Client: The target is the MalT-like TPR region domain-containing protein from Flavobacteriia.

Target sequence: MLLSKSKSVIEKIDLQNEIAFLLHRKDSASTFQYLNEAYKTSKRINYEKGILTSLKIKAGFFIFKNKGNQAIVALEESKKILLNNKDELQLADVYRELRQAKYTISKNKEAIEDLKRAEKIFLAYQNQRGLEKTYESIGVNQRRNCANVANSCQKNIRNVAYFRKTNFNNL

Starting binder: MSSSVDDLTNEELEALLERLAKEFAEDDGEDEPEDDPDPENKEARRAYWRSFRKYFLSGSGFPFIRRILR

Predicted starting complex, target first:
């Protein structure tokens, strides 16, 4: 109680988020309880890493469960925080995740715009790993639309394969 | 007295995490995303999830799991 220092509360939040990650497929109710508690405590003590971690796990859970609308709610809060603190690399990851979430609910125009925002940031920082993830997402979309634009589809697929072969082996 | 997840001490949470992490390491089963009428989107969500796991398990966001699973 009086031994609960700021570090002890931060460790509790981190433990709760990590437990939620391990439980996400087995016990959705308990996962949500851990995430909600970690998030609430993080907001109370202004532990930004705890807030962002809880939101990222929640969004990942909803994307994995094909619940794009609920993933977007969590990701939009993350975006607001990251815009305010100007953490551009994490913001680029949120844009890429927003693309995935928006794609699942057929908001393809908005998804493409977010993907372009992610690409722009990753290019500016020369973040090869982020670019690889971004281009992989583009290639998947283009393969689905190949019947409509055969020439463009083949070019985009070759670009993804070339990019992977020459520069990247980590995802 | 509640036995909810909110009432666990750090020591209880750590013990739970170690048990779950050990079970997770022993069950290296496939992460299968929820079904999707668009198989290309399901493939993209599978790739997303693989990167998500790698981000957290490689120690970028999870100090306690990283220590246990190494």
């Amino acid at each position: 109680m009086l031994l609960s220092k700021s570090k002890s509360v931060i460790e509790k939040i981190d433990l709760q988020n990590e437990i939620a990650f391990l439980l996400h497929r087995k016990d959705s109710a308990s996962t949500f309880q851990y995430l909600n508690e970690a998030y609430k405590t993080s907001k109370r003590i202004n532990y930004e890493k705890g807030i962002l971690t809880s939101l990222k796990i929640k969004a990942g859970f909803f994307i994995f469960k094909n619940k794009g609308n609920q993933a977007i709610v969590a990701l939009e809060e993350s975006k607001k925080i990251l815009l305010n603190n100007k953490d551009e690399l994490q913001l680029a990851d949120v844009y890429r995740e927003l693309r995935q979430a928006k794609y699942t609910i057929s908001k393809n125009k908005e998804a493409i715009e977010d993907l372009k925002r992610a690409e722009k940031i990753f290019l500016a920082y020369q973040n090869q790993r982020g670019l690889e993830k971004t281009y992989e997402s583009i290639g998947v979309n283009q393969r689905r639309n190949c019947a409509n634009v055969a020439n463009s589809c083949q070019k985009n697929i070759r670009n993804v394969a070339y990019f992977r072969k020459t520069n990247f082996n980590n995802l | 007295m509640s036995s909810s997840v909110d009432d666990l001490t750090n020591e209880e949470l750590e013990a739970l995490l170690e048990r779950l992490a050990k079970e997770f390491a022993e069950d290296d089963g496939e992460d299968e995303p929820e079904d999707d009428p668009d198989p290309e989107n399901k493939e993209a969500r599978r790739a997303y999830w693989r990167s998500f796991r790698k981000y957290f398990l490689s120690g970028s966001g999870f100090p306690f799991i990283r220590r246990i699973l190494r």

Consultant: Every structure and binding outcome here comes from computation rather than experiment.

Client: What do the binder mutations G29R and R70Q do in the first step?

Consultant: They are predicted to be advantageous, and this design becomes the template, the one we build on. Binder loop residue Gly29 has no stable contact, whereas Arg29 lies against target Arg25 and forms a backbone hydrogen bond to it, which may outweigh their like charges. Binder position 70 stays uninvolved, though neither mutation is tested alone.

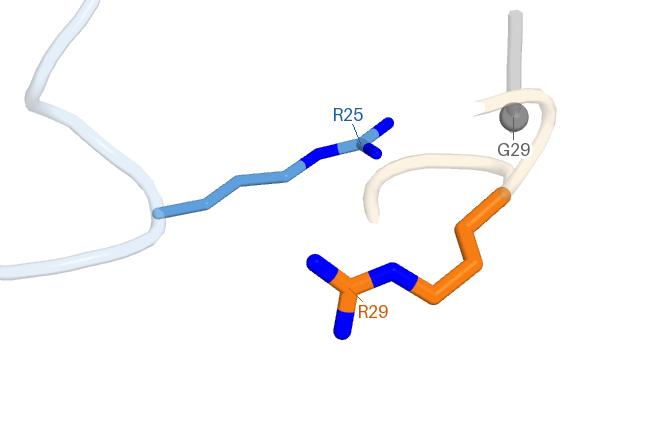
G29R beside target Arg25, with the old side chain gray, the new one orange and target residues blue. Here and below, any dashes link polar atoms that lie close in one sampled model; a bond that most other predictions lack is treated as absent in the text.

Client: What about V5P and S51R?

Consultant: They are predicted to be tolerated, without benefit, so the template stays. In binder helix 1, Pro5 keeps valine's contacts with target Gln33, Tyr34 and Glu37 and adds a backbone hydrogen bond to Gln16. Binder Arg51 bonds to target Gln100, but packing lost at target Gly60 and Lys65 may offset these gains.

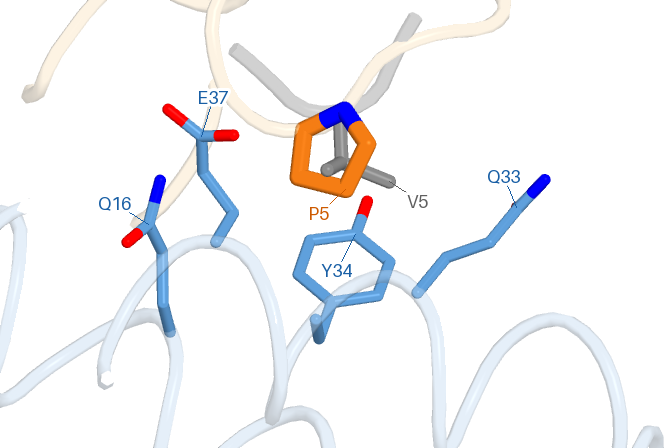
V5P with target Gln16, Gln33, Tyr34 and Glu37.

Client: And D31W, E32I, P33W and G61Q?

Consultant: This variant is predicted to bind worse. Binder loop residue Asp31 hydrogen-bonds to target His24 and forms a salt bridge with target Arg25. Both new tryptophans rest on target Phe64, but those polar links disappear, suggesting that bulk cannot replace them.

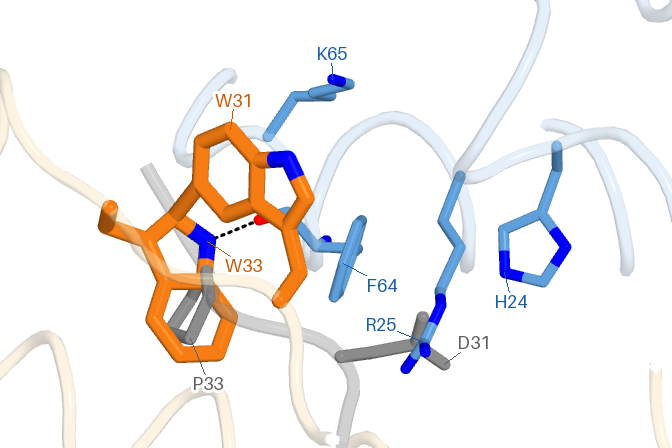
D31W and P33W with target His24, Arg25, Phe64 and Lys65.

Client: How do L8M, S51R, F56M and R67H fare?

Consultant: The design is predicted to bind better, and all four enter the template. In binder helix 3, Arg51 reaches target Glu136, a suitable neighbor for a positive side chain, while Met56 keeps target Phe21 and Lys56 but loses Ile57. Binder Tyr55 gains contact with target Lys133. Binder Met8 preserves a backbone bond to target Lys12, and binder His67 makes no lasting contact. No single mutation can take the credit.

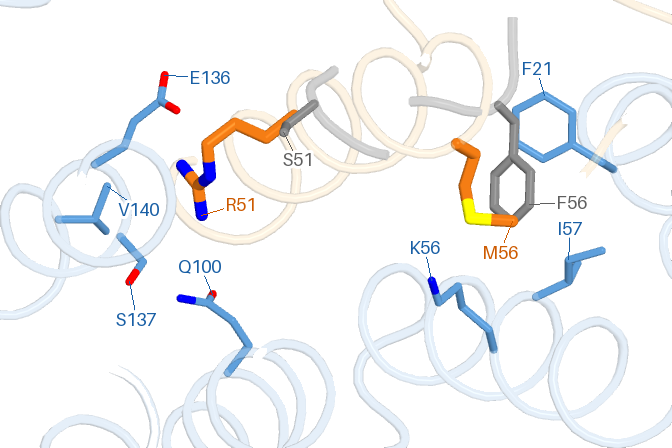
F56M and S51R with target Phe21, Lys56, Ile57 and Glu136.

Client: What happens with D6Y and L13V?

Consultant: The pair is predicted to be damaging. Binder Tyr6 loses aspartate's backbone hydrogen bond to target Lys12. In binder helix 2, Leu13 spans target Lys12, Leu15 and Ile19, but the shorter valine reaches only Leu15, probably loosening this end of the interface.

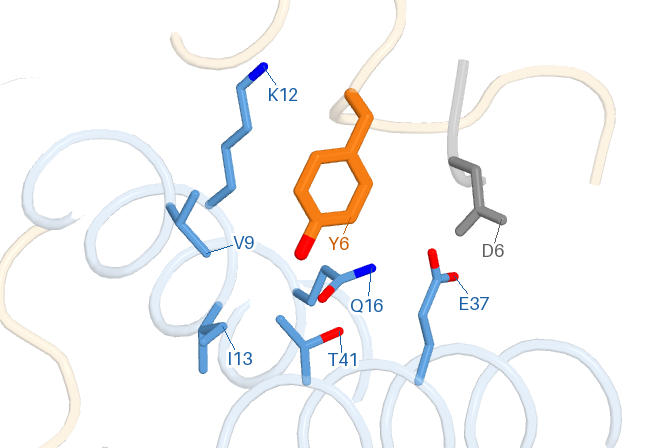
D6Y near target Lys12 and Glu37, with the old binder overlaid on the new pose.

Client: And D6E with E14R?

Consultant: Predicted binding is about the same, so neither is kept. In binder helix 2, Arg14 turns a like-charge pairing with target Glu11 into a salt bridge. However, binder Glu6 loses the backbone bond to target Lys12 and remains beside the target's negative Glu37, so the effects may cancel.

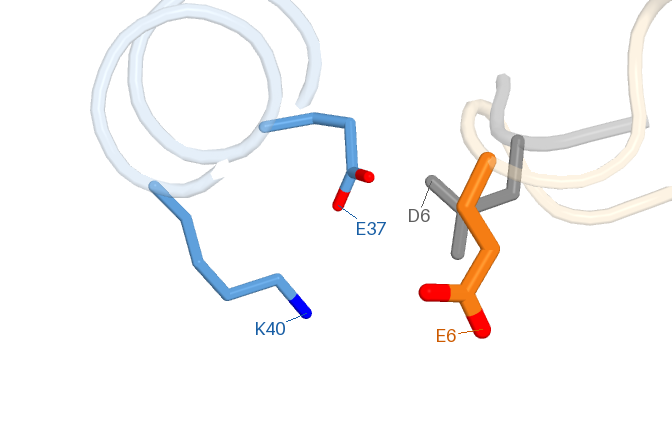
D6E with target Glu37 and Lys40.

Client: What comes of V5P, W49M, F62P and I65M?

Consultant: They are predicted to be severely damaging. Binder loop residue Phe62 nestles against target Glu18, Phe21 and Ile57, and proline loses all of that. Binder Met49 gives up target Gly60, and binder Met65 loses the backbone bond to target Glu18. V5P appeared in a tolerated pair, so the other mutations are likelier causes.

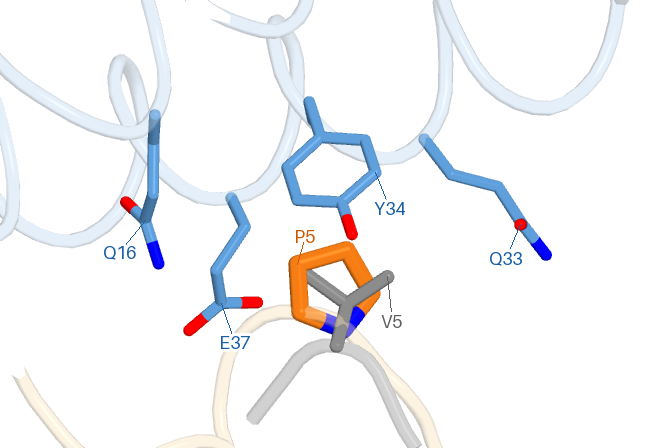
V5P among target Gln16, Gln33, Tyr34 and Glu37.

Client: How about D27L, E32R, R53S and L57F?

Consultant: This design is predicted to bind far worse. Binder Ser53 and Phe57 still meet target Phe21, but the binder's acidic loop loses salt bridges from positions 27 and 31 to target Arg25, and from Glu34 to target Lys65. A less negative loop probably suits this basic surface poorly.

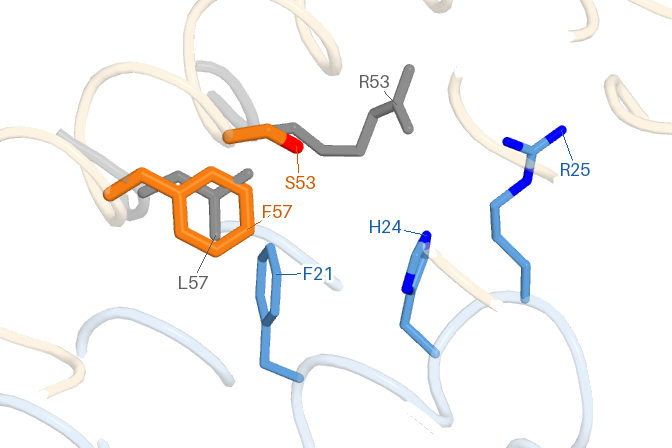
R53S and L57F with target Phe21, His24 and Arg25.

Client: What do A21F and P63H do?

Consultant: Predicted binding is much worse. In binder helix 2, Phe21 gains packing against target Leu22, but binder His63 loses proline's contact with target Asp14. The flanking binder residues Phe62 and Phe64 also lose contacts, so the rigid proline may hold them in position.

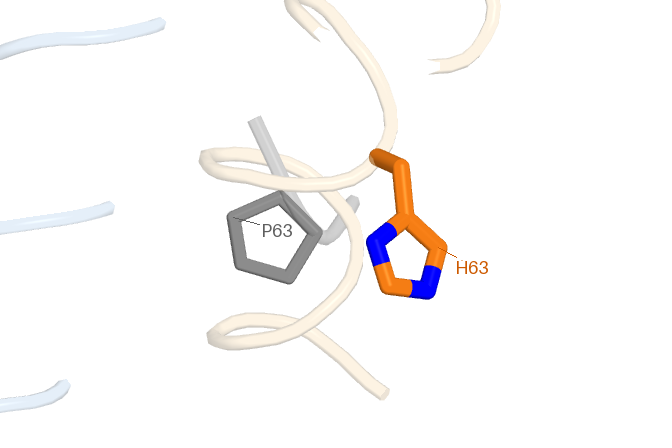
P63H, with the old binder overlaid on the new pose and no target residue near enough to draw.

Client: And E32K with R45E?

Consultant: These charge reversals are predicted to be damaging. In binder helix 3, Arg45 hydrogen-bonds to the backbone of target Phe64 and touches Asn66. Glutamate cannot donate that bond and merely rests against target Phe64. The binder loop also loses salt bridges to target Arg25 and Lys65.

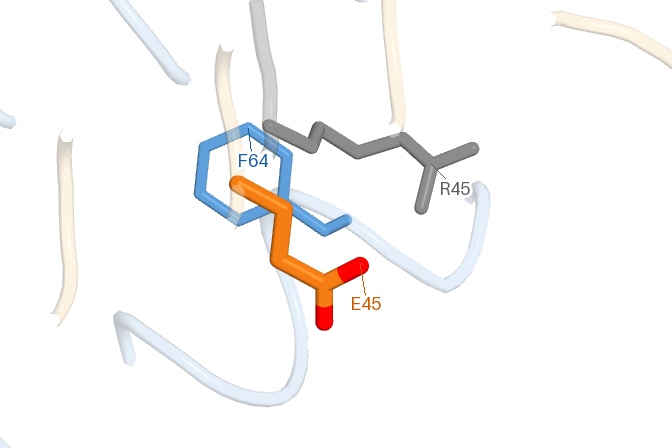
R45E at target Phe64, with the old binder overlaid on the new pose.

Client: What about N10L, P37S, D38P and Y55G?

Consultant: They are predicted to be tolerated, leaving the template unchanged. Binder Leu10 trades hydrogen bonds to target Ser8 for broader packing across Glu11, Lys12 and Leu15. Binder Ser37 bonds to target Asn66, while binder Gly55 loses tyrosine's contacts with target Lys133 and Glu136. The exchanges appear to balance.

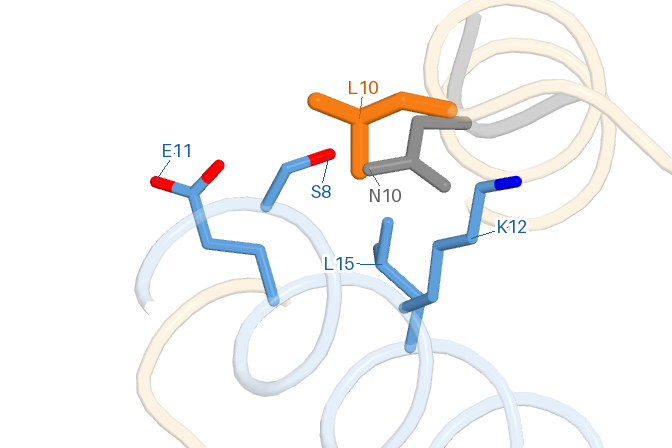
N10L with target Ser8, Glu11, Lys12 and Leu15.

Client: How does the step with R29W, P33Y, W49Q and K54T go?

Consultant: The variant is predicted to bind far worse. In binder helix 3, Trp49 covers target His24, Gly60, Phe61 and Phe64, and the smaller, polar glutamine holds none of them. Binder Trp29 loses the backbone bond to target Arg25, and the whole binder shifts. Losing an aromatic anchor is a plausible cause, though not an isolated one.

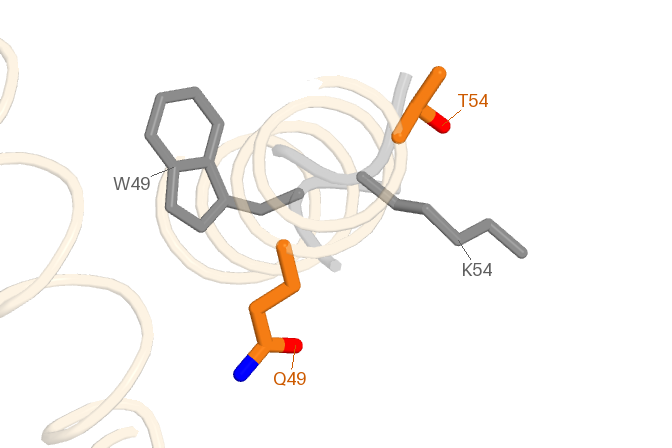
W49Q and K54T, with the old binder overlaid on the new pose and no target residue within drawing range.

Client: And V5Y with D31R?

Consultant: Together they are predicted to be damaging. Binder Tyr5 gains a hydrogen bond to target Gln33, but binder Arg31 loses aspartate's bonds to target His24 and Arg25. It also sets a positive charge against that arginine, which probably adds to the cost.

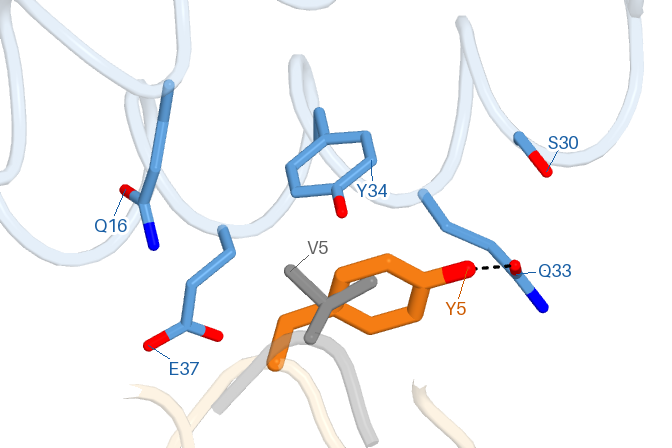
V5Y with target Gln33, Tyr34 and Glu37.

Client: What of N41D, W49M, F62P and I65M?

Consultant: This combination is predicted to be highly damaging. The binder cannot be placed reliably, so its new contacts are unknown. In the template, binder Asn41 bonds to target Asn66. The other three mutations recur from an earlier large setback, strengthening the suspicion that their original hydrophobic side chains matter.

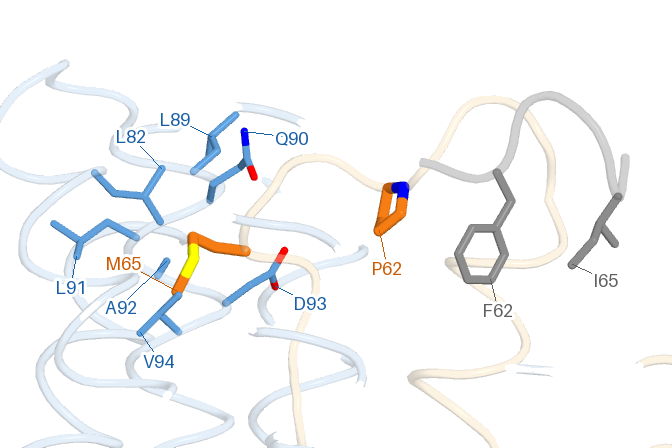
I65M and F62P with target Leu89, Gln90 and Leu91, the variant overlaid on the earlier design's pose.

Client: And E32R, R45F, S60A and F62W?

Consultant: Binding is predicted to be far worse. No dependable arrangement emerges, so new contacts cannot explain it. The mutations replace binder Arg45, a hydrogen-bond donor to the target backbone, and enlarge binder Phe62, which might then fit poorly beside target Phe21 and Ile57.

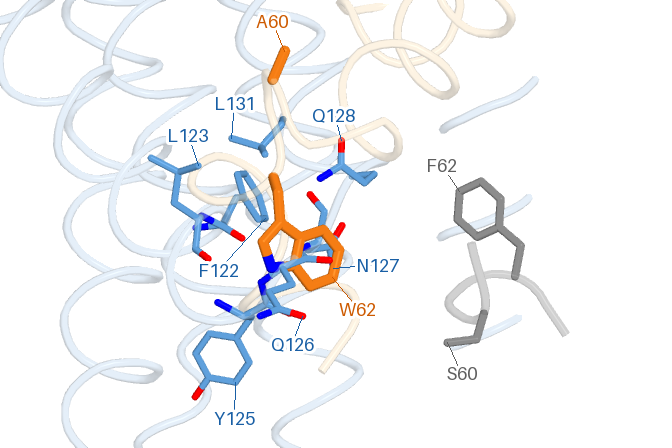
F62W and S60A with target Phe122, Tyr125 and Gln126, the variant overlaid on the earlier design's pose.

Client: What follows from L13P, E14R, R45A and F64Q?

Consultant: The design is predicted to bind worse. Binder Pro13 loses target Lys12 and Ile19 and may distort helix 2. Binder Ala45 drops the bond to the target backbone, and Gln64 in binder helix 4 loses target Glu11. The salt bridge from binder Arg14 to that glutamate apparently cannot compensate.

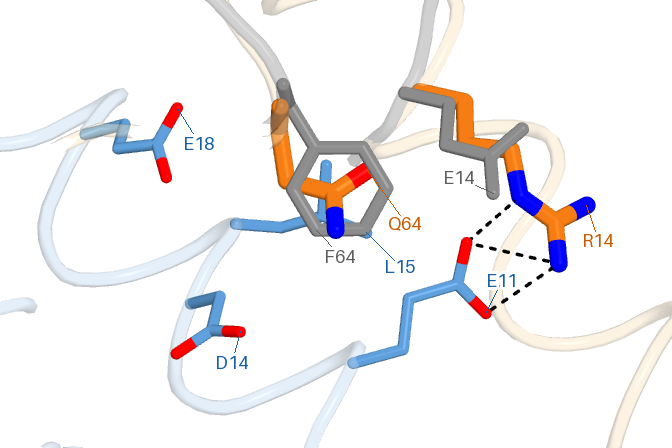
F64Q and E14R with target Glu11, Asp14, Leu15 and Glu18.

Client: How about R29Q, E30W, D31H and P33L?

Consultant: These loop mutations are predicted to be strongly damaging. Binder Trp30 and His31 lean on target Arg25, but the backbone bond from binder position 29 and the salt bridge from 31 vanish. Binder Leu33 also loses target Phe64. Packing again seems a poor substitute for polar pairing here.

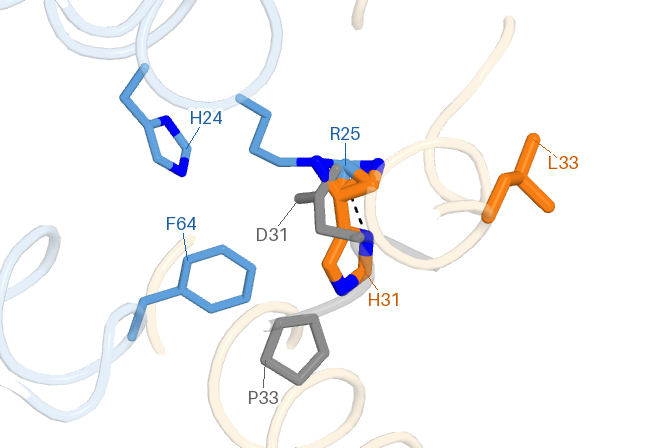
D31H and P33L with target His24, Arg25 and Phe64.

Client: And D6H, R29Y, D31R and F62Y?

Consultant: This variant is predicted to bind much worse. Its placement is too uncertain to read contacts from. The replaced residues engage target Lys12, Arg25 and Phe21 in the template, so several patches may be disturbed at once.

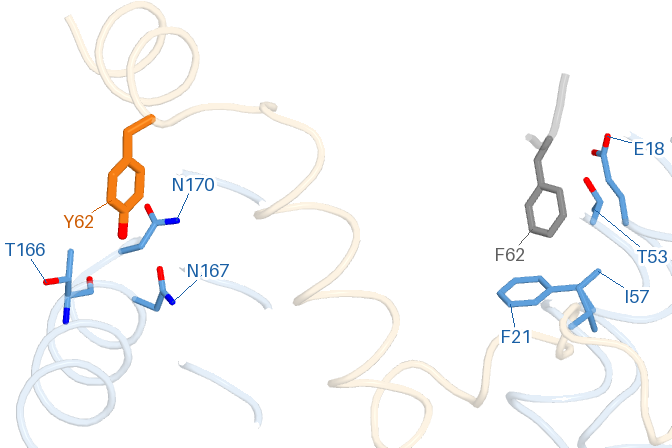
F62Y with target Glu18, Phe21 and Ile57, the variant overlaid on the earlier design's pose.

Client: Which design comes out best overall?

Consultant: The template from step four, carrying L8M, G29R, S51R, F56M, R67H and R70Q. It is predicted to bind far better than the starting binder, with a confidently modelled interface.

Final binder: MSSSVDDMTNEELEALLERLAKEFAEDDREDEPEDDPDPENKEARRAYWRRFRKYMLSGSGFPFIRHILQ

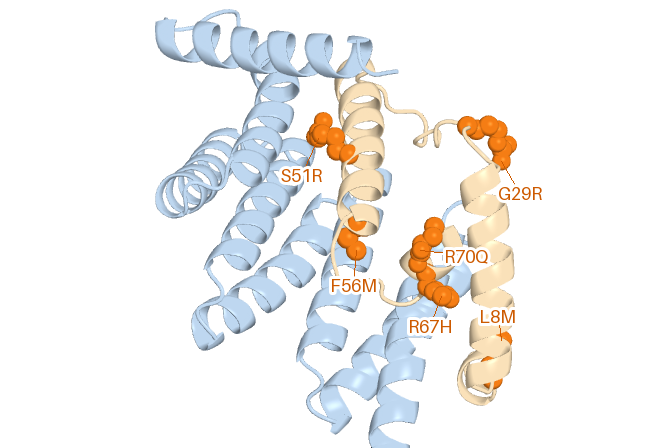
The whole final complex, with the target pale blue, the binder pale orange and side chains that differ from the start as orange spheres.

Client: What does this target want from a binder?

Consultant: The predictions favor a hydrophobic core with polar edges, although mutations always came in groups, so individual roles are inferred. Binder leucines 13, 16, 17 and 20 cover the strip formed by target Leu15, Ile19, Leu22 and Leu23. Aromatic side chains suit the center: binder Trp49 against target Phe61 and Phe64, binder Phe52 and Phe62 around target Phe21, and binder Tyr48 bonded to target Glu97. Binder Pro63, Phe64 and Ile65 hold the patch around target Asp14 and Glu18.

At the edges, the predictions favor an acidic binder loop, with Asp27 and Asp31 facing target Arg25 and binder Glu34 facing target Lys65. They also favor binder Arg29's backbone bond to target Arg25 and a donor such as arginine at binder position 45. Binder positions 5, 10, 14 and 55 look more permissive. The changes to avoid are making the acidic loop's contacting aspartates positive or bulky, shrinking binder Leu13 or Trp49, and replacing binder Phe62 or Pro63.